The starting design is an 87-residue minibinder that lays its strands and C-terminal tail against a LysM domain-containing protein from Eubacteriales. All structures and binding changes here come from a computational model judging predicted interfaces, not from measurement.

Target sequence, possibly one domain of the protein: MKYTIKKGDTLARISYRFKTPLKSIIYANNITSPDTINVGDTIIIPDEQDNPFAIEIITKNRILKLLSNDKVLKEYSVAVGKPSTPTPKGSWTIIKKGLWGEQFGGYFMQLSVPWGIYGIHGTNKPWSIGTRASNGCIRMYSNQAAEVYSIIPLNTPVLIY

Starting binder: GLSPRKIRALKRIAARLLRQRGHNAKVLTVKLSPKDEDEDDSIFDELQEGEDLNLDMTADSDGEEIDFGLTVTKDENGNLQYQIALA

Folding the sequences together gives this model.
């Protein structure tokens, strides 16, 4: 949604009021300092309809890029699928988010792949990050998975190539 | 915690799904995810349409350990549906 800053607003209060993580609001609006928001400014509060985020995963390089407004915000090293169980290339979206067990590092972001359950998630095998070690999911360091999980809404586009 | 009978049934289901994915595997462990770890077998009956239940599992396939998840959902007819996610 779009929101116009009113007198007395803080990003923390806006985050609480709209139940939207603070980092999501900050990254969606490229906010570098609290002093850069002024009464009357219009900001984006990310949701499924007003979603500036996208994810690109480059399987050859084992890299996940988080984009905001078509610009790379962060890059993360990831594990991708082994050659025998490859990560599904294509254009997907995040259809669910959930807290899964320890082998998934807790944070699971499910892709819209129609033939199986694939996701972007944390891991209890951090030594595998940067390799082709998974059975098709995309592994992240669990703290980095938690960050991406907190930022992106459902329906975030994910391009895997 | 889950009863031994429920664990055996879940192992059989997971083994079947692993075979469909090309893995001839013996399921070794079955655990509820941490958010549900205190639940018993009734959690399967209490599952509502639109919810999912996630179990952490391990299996052995020709000496290789497979870490995976079993996801349980309830369809519009009230029947449980099972899928696996290979970690």
């Amino acid at each position: 949604m779009k929101y116009t800053i009113k007198k007395g607003d803080t990003l923390a209060r806006i985050s609480y009021r709209f139940k939207t993580p603070l980092k999501s609001i900050i990254y969606a609006n490229n906010i570098t300092s609290p002093d850069t928001i002024n009464v009357g400014d219009t900001i984006i509060i990310p949701d499924e309809q007003d979603n500036p985020f996208a994810i690109e995963i480059i399987t050859k390089n084992r890299i996940l890029k988080l984009l905001s407004n078509d610009k790379v915000l962060k890059e993360y090293s990831v594990a991708v699928g082994k050659p025998s169980t490859p990560t599904p290339k294509g254009s997907w979206t995040i259809i669910k988010k959930g807290l899964w067990g320890e082998q998934f590092g807790g944070y699971f972001m499910q892709l819209s792949v129609p033939w199986g359950i694939y996701g972007i998630h944390g891991t209890n095998k951090p030594w595998s990050i940067g390799t082709r070690a998974s059975n098709g999911c995309i592994r992240m360091y669990s703290n980095q998975a938690a960050e991406v999980y907190s930022i992106i809404p459902l329906n975030t586009p994910v391009l895997i190539y | 915690g889950l009863s031994p009978r429920k664990i055996r049934a879940l192992k059989r289901i997971a083994a079947r799904l692993l075979r469909q994915r090309g893995h001839n595997a013996k399921v070794l462990t079955v655990k509820l995810s941490p958010k549900d770890e205190d639940e018993d077998d009734s959690i399967f009956d209490e599952l509502q349409e639109g919810e999912d239940l996630n179990l952490d599992m391990t299996a052995d396939s020709d000496g290789e350990e497979i870490d995976f998840g079993l996801t349980v959902t309830k369809d519009e007819n009230g029947n449980l549906q099972y899928q696996i996610a290979l970690a």

The site is made mostly of target loops. On the binder's second strand, N54 hydrogen-bonds to target W100, and D56 to the backbone of target G101 and E102. Binder A85, on the fourth strand, rests against target W100, F104 and I117, while the tail reaches target N135. Binder D52 and D67 form salt bridges with target K96 and K125, respectively.

Round 1 tries R21V/I66E. Binder R21, on the first helix, grazes target Y118, and I66, on the third strand, just reaches target N135. In silico, the pair should lower affinity for the target. The variant has no reliably placed complex, so contacts cannot explain the loss or assign it to either swap.

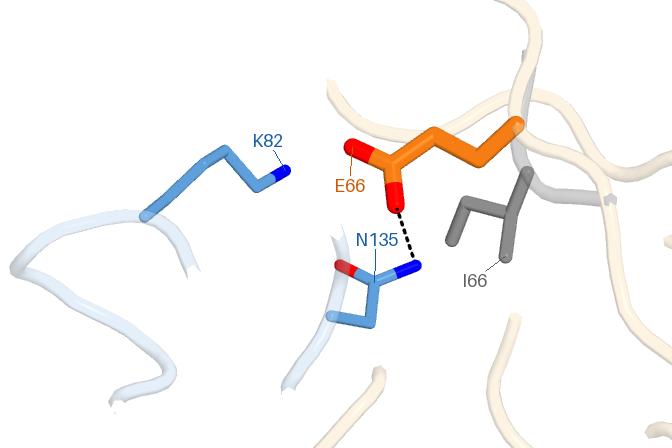
I66E near target K82 and N135, with the old side chain in gray, the new one in orange and target residues in blue. These views use one predicted model apiece and draw its polar contacts as dashes; a bond that most other predictions lack is treated as absent in the text.

Round 2 makes A87Y at the binder's last residue, where alanine touches target F104 and uses its backbone to hydrogen-bond with target N135 and R139. Predicted binding after the swap is sharply reduced. No dependable arrangement emerges, perhaps because the interface as it stands cannot accommodate so large a ring.

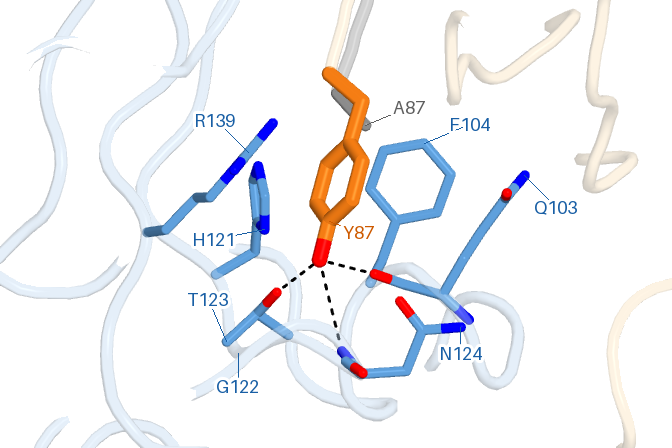
A87Y among target Q103, F104, H121, T123, N124 and R139.

Round 3 combines D56A/F68N. Besides its hydrogen bonds, binder D56 lies against target G101 and Q103, and the backbone of F68, on the third strand, bonds to that same glutamine. With these swaps, modelled binding suffers badly, and the binder's placement becomes uncertain. Alanine cannot make the aspartate's side-chain hydrogen bonds, a plausible cost, though losing the phenylalanine may also matter.

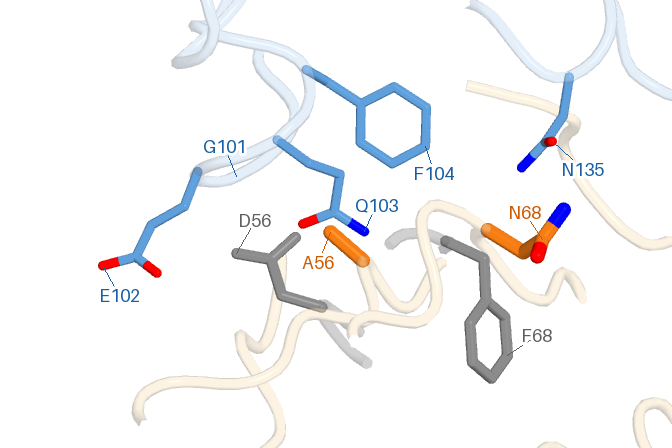
D56A/F68N beside target G101, E102, Q103, F104 and N135.

Round 4 tries D56H/F68Q, replacing the same residues along the target loop from G101 to Q103. The pair is expected to make the binder bind far worse. Again the model settles on no clear complex. Histidine is polar but bulkier than aspartate and lacks its negative charge, so it may fit the loop poorly, although neither round separates position 56 from 68.

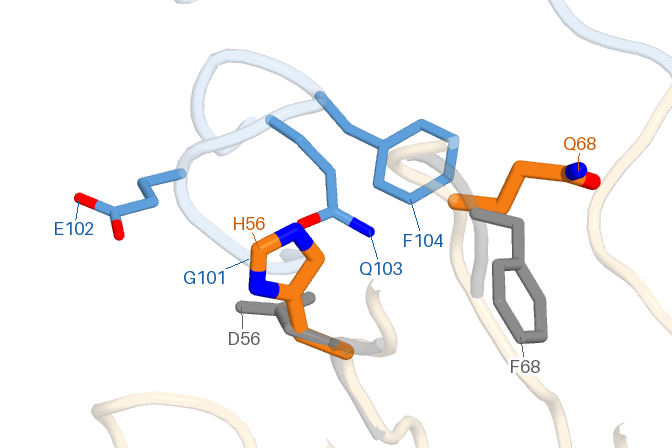
D56H/F68Q laid onto the earlier design's pose, with target G101, E102, Q103 and F104.

Round 5 makes G69D/A85G. Binder G69, on the third strand, brushes target Q103 and F104, while A85 sits in the patch formed by target W100, F104 and I117. The variant is predicted to perform far worse than the best design so far, and it cannot be placed with confidence. Aspartate may bring charge too near a hydrophobic surface, while glycine gives up a packing methyl group and may loosen the strand.

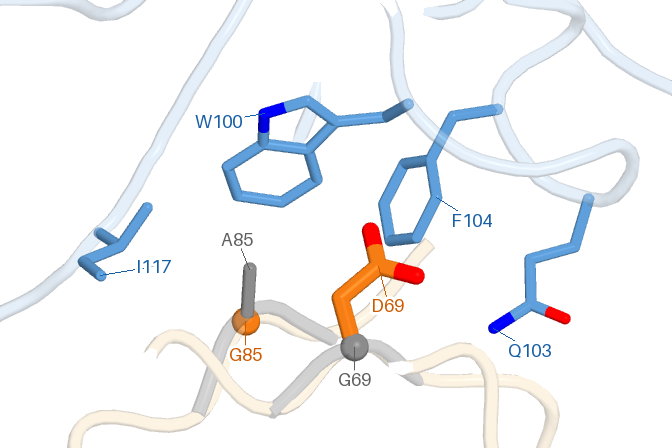
G69D/A85G laid onto the earlier design's pose, with target W100, Q103, F104 and I117.

Round 6 tests M57N/Q83D. Binder M57, on the second strand, bonds through its backbone to target Q103, and Q83, on the fourth, leans on target I117. Computed recognition of the target is about unchanged, and the swaps are not kept. The new residues preserve those contacts, though binder N54 loses its hydrogen bond to target W100. A backbone bond needs no particular side chain, which probably explains the tolerance at 57.

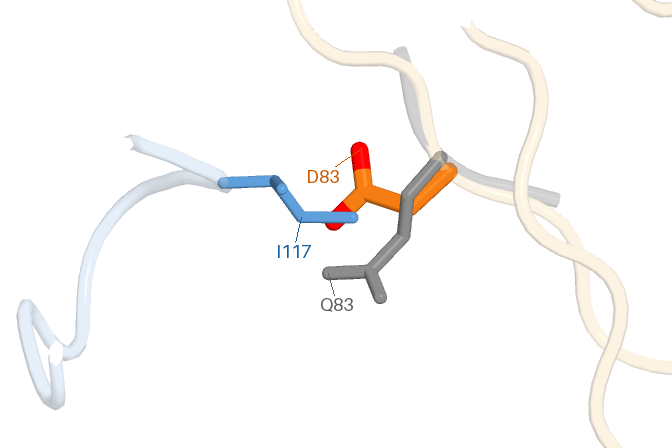
Q83D next to target I117.

Round 7 brings D52K/L86R, both in binder loops. D52 pairs with target K96, and L86 rests on target N135. In silico, these swaps should greatly lower affinity. There is no trustworthy complex to inspect, but lysine at 52 would turn a salt bridge into a meeting of like charges. The arginine could contribute too.

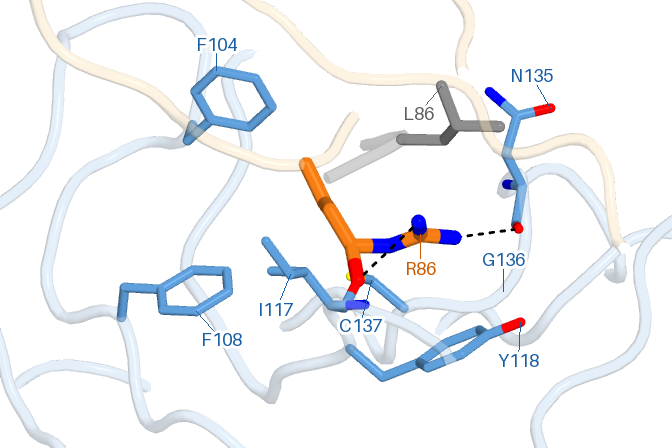
L86R with target F104, F108, I117, Y118 and N135.

Round 8 tries A87L, replacing the terminal alanine that touches target F104. Predicted binding after the swap is essentially unchanged, so the starting design stays. Leucine keeps the alanine's contacts and also reaches target Q103 and H121. Losses elsewhere may offset this, including the packing of binder A85 and the hydrogen bond of binder N54, both with target W100.

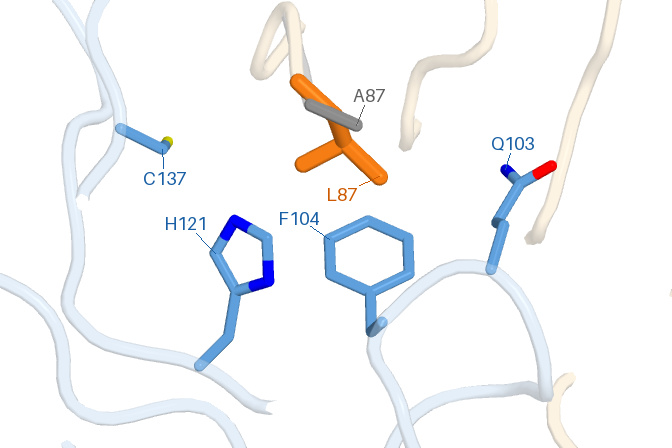
A87L among target Q103, F104, H121 and C137.

Round 9 makes T71L/L86H. Binder T71, on the third strand, only skims target W100 and I117, and L86 lies against target N135. With this pair, modelled binding improves, and the variant becomes the best design so far. L71 now packs against W100 and I117. H86 rests on target Y118, hydrogen-bonds to the backbone of target N135 and pairs backbone to backbone with target I117, while some hydrogen bonds elsewhere are lost. Leucine probably suits the hydrophobic patch better than threonine, and histidine offers both a flat ring and polar atoms, but neither swap can be credited alone.

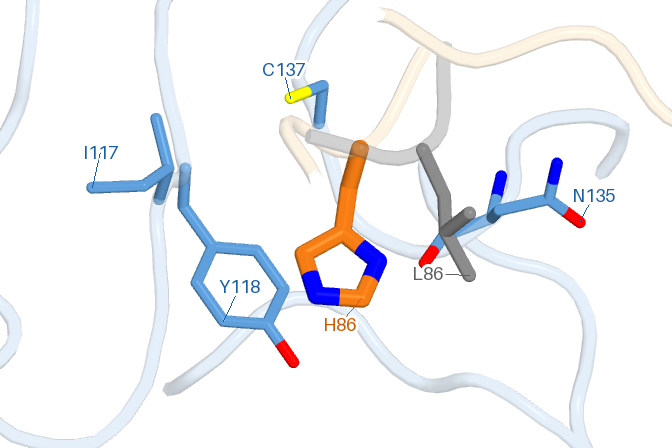
L86H beside target I117, Y118, N135 and C137.

Round 10 applies A87Y to the design carrying T71L/L86H, where the alanine still touches target F104 and bonds to the backbone of target N135. The swap is expected to make the binder bind better, and it is carried forward. Y87 keeps the N135 bond, packs against target Q103, F104, H121, K125 and R139, and hydrogen-bonds to target T123, N124 and the Q103 backbone. A ring tipped with a hydroxyl seems well matched to this partly aromatic, partly polar pocket. The same swap fares very badly in round 2, so its value depends on T71L/L86H, which may seat the tail so that the ring can enter.

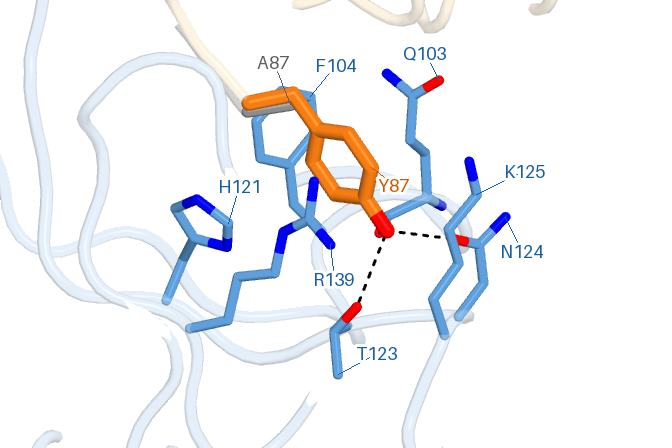
A87Y among target Q103, F104, H121, T123, N124, K125 and R139.

Round 11 tests Q83Y, where the binder's glutamine leans on target I117. The variant is predicted to perform on par with the best design so far and is not kept. Tyrosine only grazes I117, while binder K35 and N54 gain contacts with target L99. Together with round 6, this suggests that position 83 is not very selective.

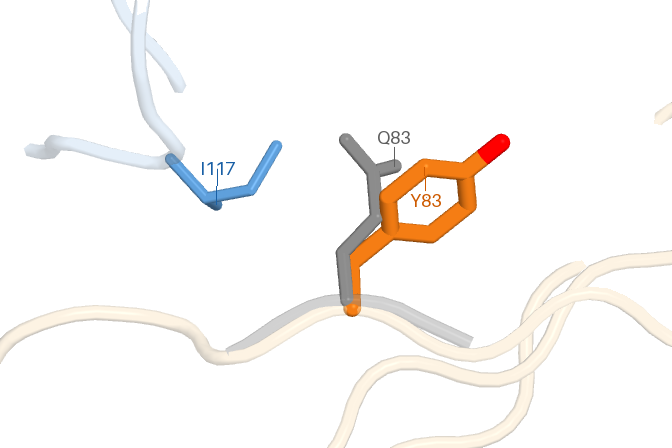
Q83Y next to target I117.

Round 12 makes D56E. The binder's aspartate now lies against target G101 and Q103 and bonds to the backbone of target E102 and Q103. Computed recognition of the target is much poorer. Glutamate retains these contacts and even adds a bond to the G101 backbone, so the contacts do not explain the drop. The longer side chain may need a strained conformation to reach the same loop.

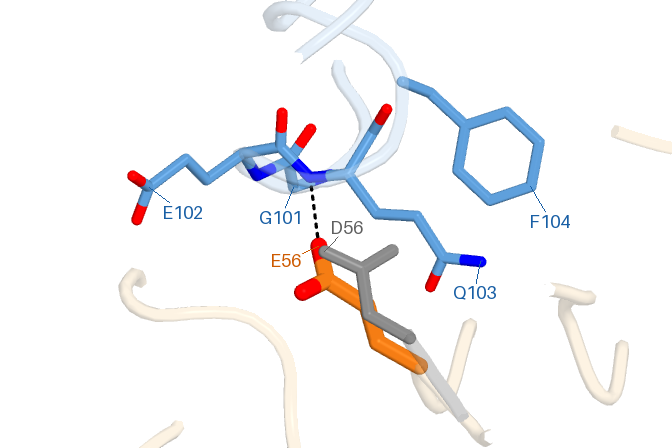
D56E beside target G101, E102, Q103 and F104.

Round 13 tries H23F, at a binder loop position with no lasting target contact. In silico, the swap should not appreciably alter affinity, and it is left out. Phenylalanine also stays off the target, which probably explains the indifference, despite new contacts from binder K35 and N54.

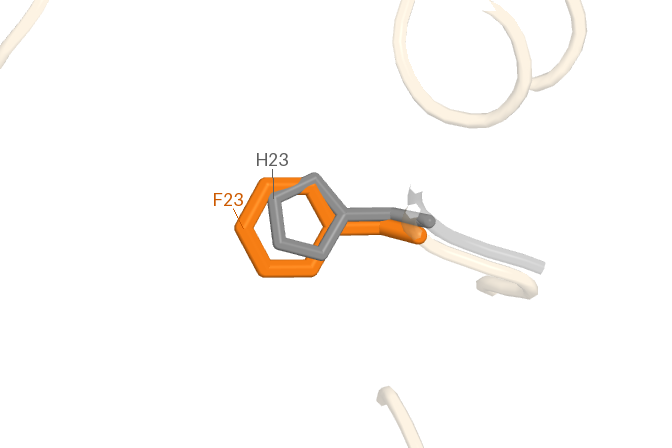
H23F, with no target residue close enough to be drawn.

Round 14 combines R21K/L55F, on the binder's first helix and second strand. Neither old residue touches the target consistently. Predicted binding after the swaps is improved, and both join the best design so far. The new residues make no steady target contact either, though binder N54 gains a hydrogen bond to the backbone of target L99. An indirect effect on the binder's fold is possible, but the contacts establish neither the cause nor which swap matters.

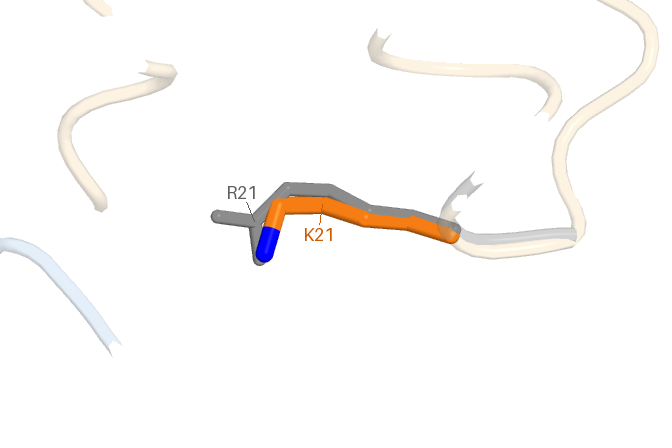
R21K, with no target residue close enough to be drawn.

Round 15 makes K35D/A85K. Binder K35, in a loop, brushes target L99, and A85 sits against target W100 and I117. With these swaps, modelled binding suffers severely, and they are discarded. No reliable complex results. A long, charged lysine probably fits poorly where a methyl group meets hydrophobic side chains, though K35D may share the blame.

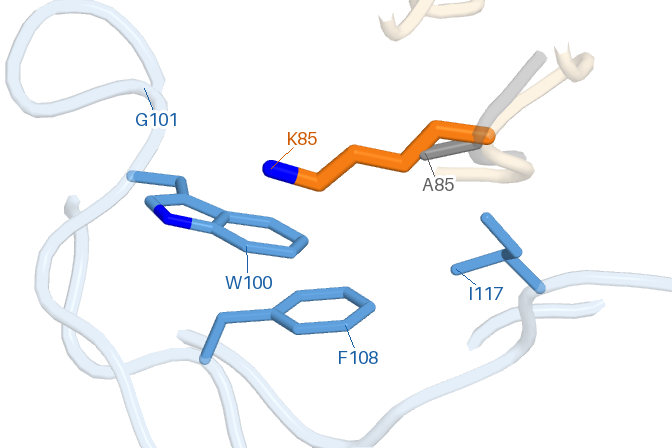
A85K with target W100, G101, F108 and I117.

The best design overall carries R21K/L55F/T71L/L86H/A87Y. It is predicted to bind far better than the starting design, with a confidently modelled interface.

Final binder: GLSPRKIRALKRIAARLLRQKGHNAKVLTVKLSPKDEDEDDSIFDELQEGEDLNFDMTADSDGEEIDFGLLVTKDENGNLQYQIAHY

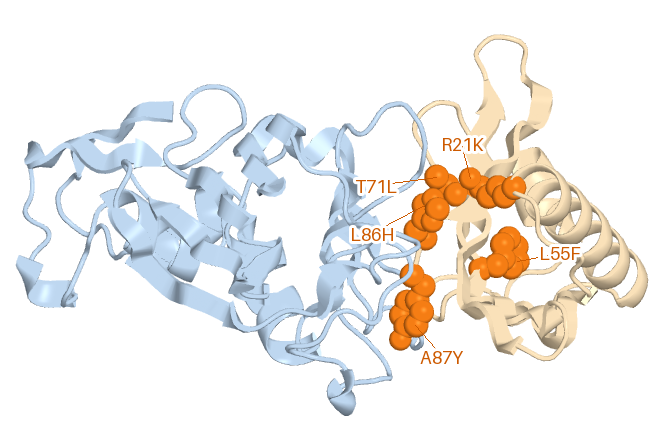
The whole final complex, with the target in pale blue, the binder in pale orange and the side chains that differ from the start as orange spheres.

The predictions favor a binder that covers target W100 and I117 with nonpolar side chains, here leucine at 71 and a small alanine at 85. In the tail they favor histidine at 86, against target Y118 and N135, and tyrosine at 87, reaching past target F104 and H121 to T123 and N124. That tyrosine helps only in the design already carrying T71L/L86H. The target loop from G101 to Q103 appears best served by a short aspartate at binder 56, and aspartates at binder 52 and 67 complement target K96 and K125. Away from the interface, binder K21 and F55 are favored as a pair, while positions 23, 57 and 83 tolerate the swaps tried.

The predictions argue against lengthening binder D56, even to glutamate. Less certainly, since these swaps come in pairs, they also discourage glycine or lysine at 85, positive charge at 52 or 86, acids at 66 or 69, and polar replacements for F68.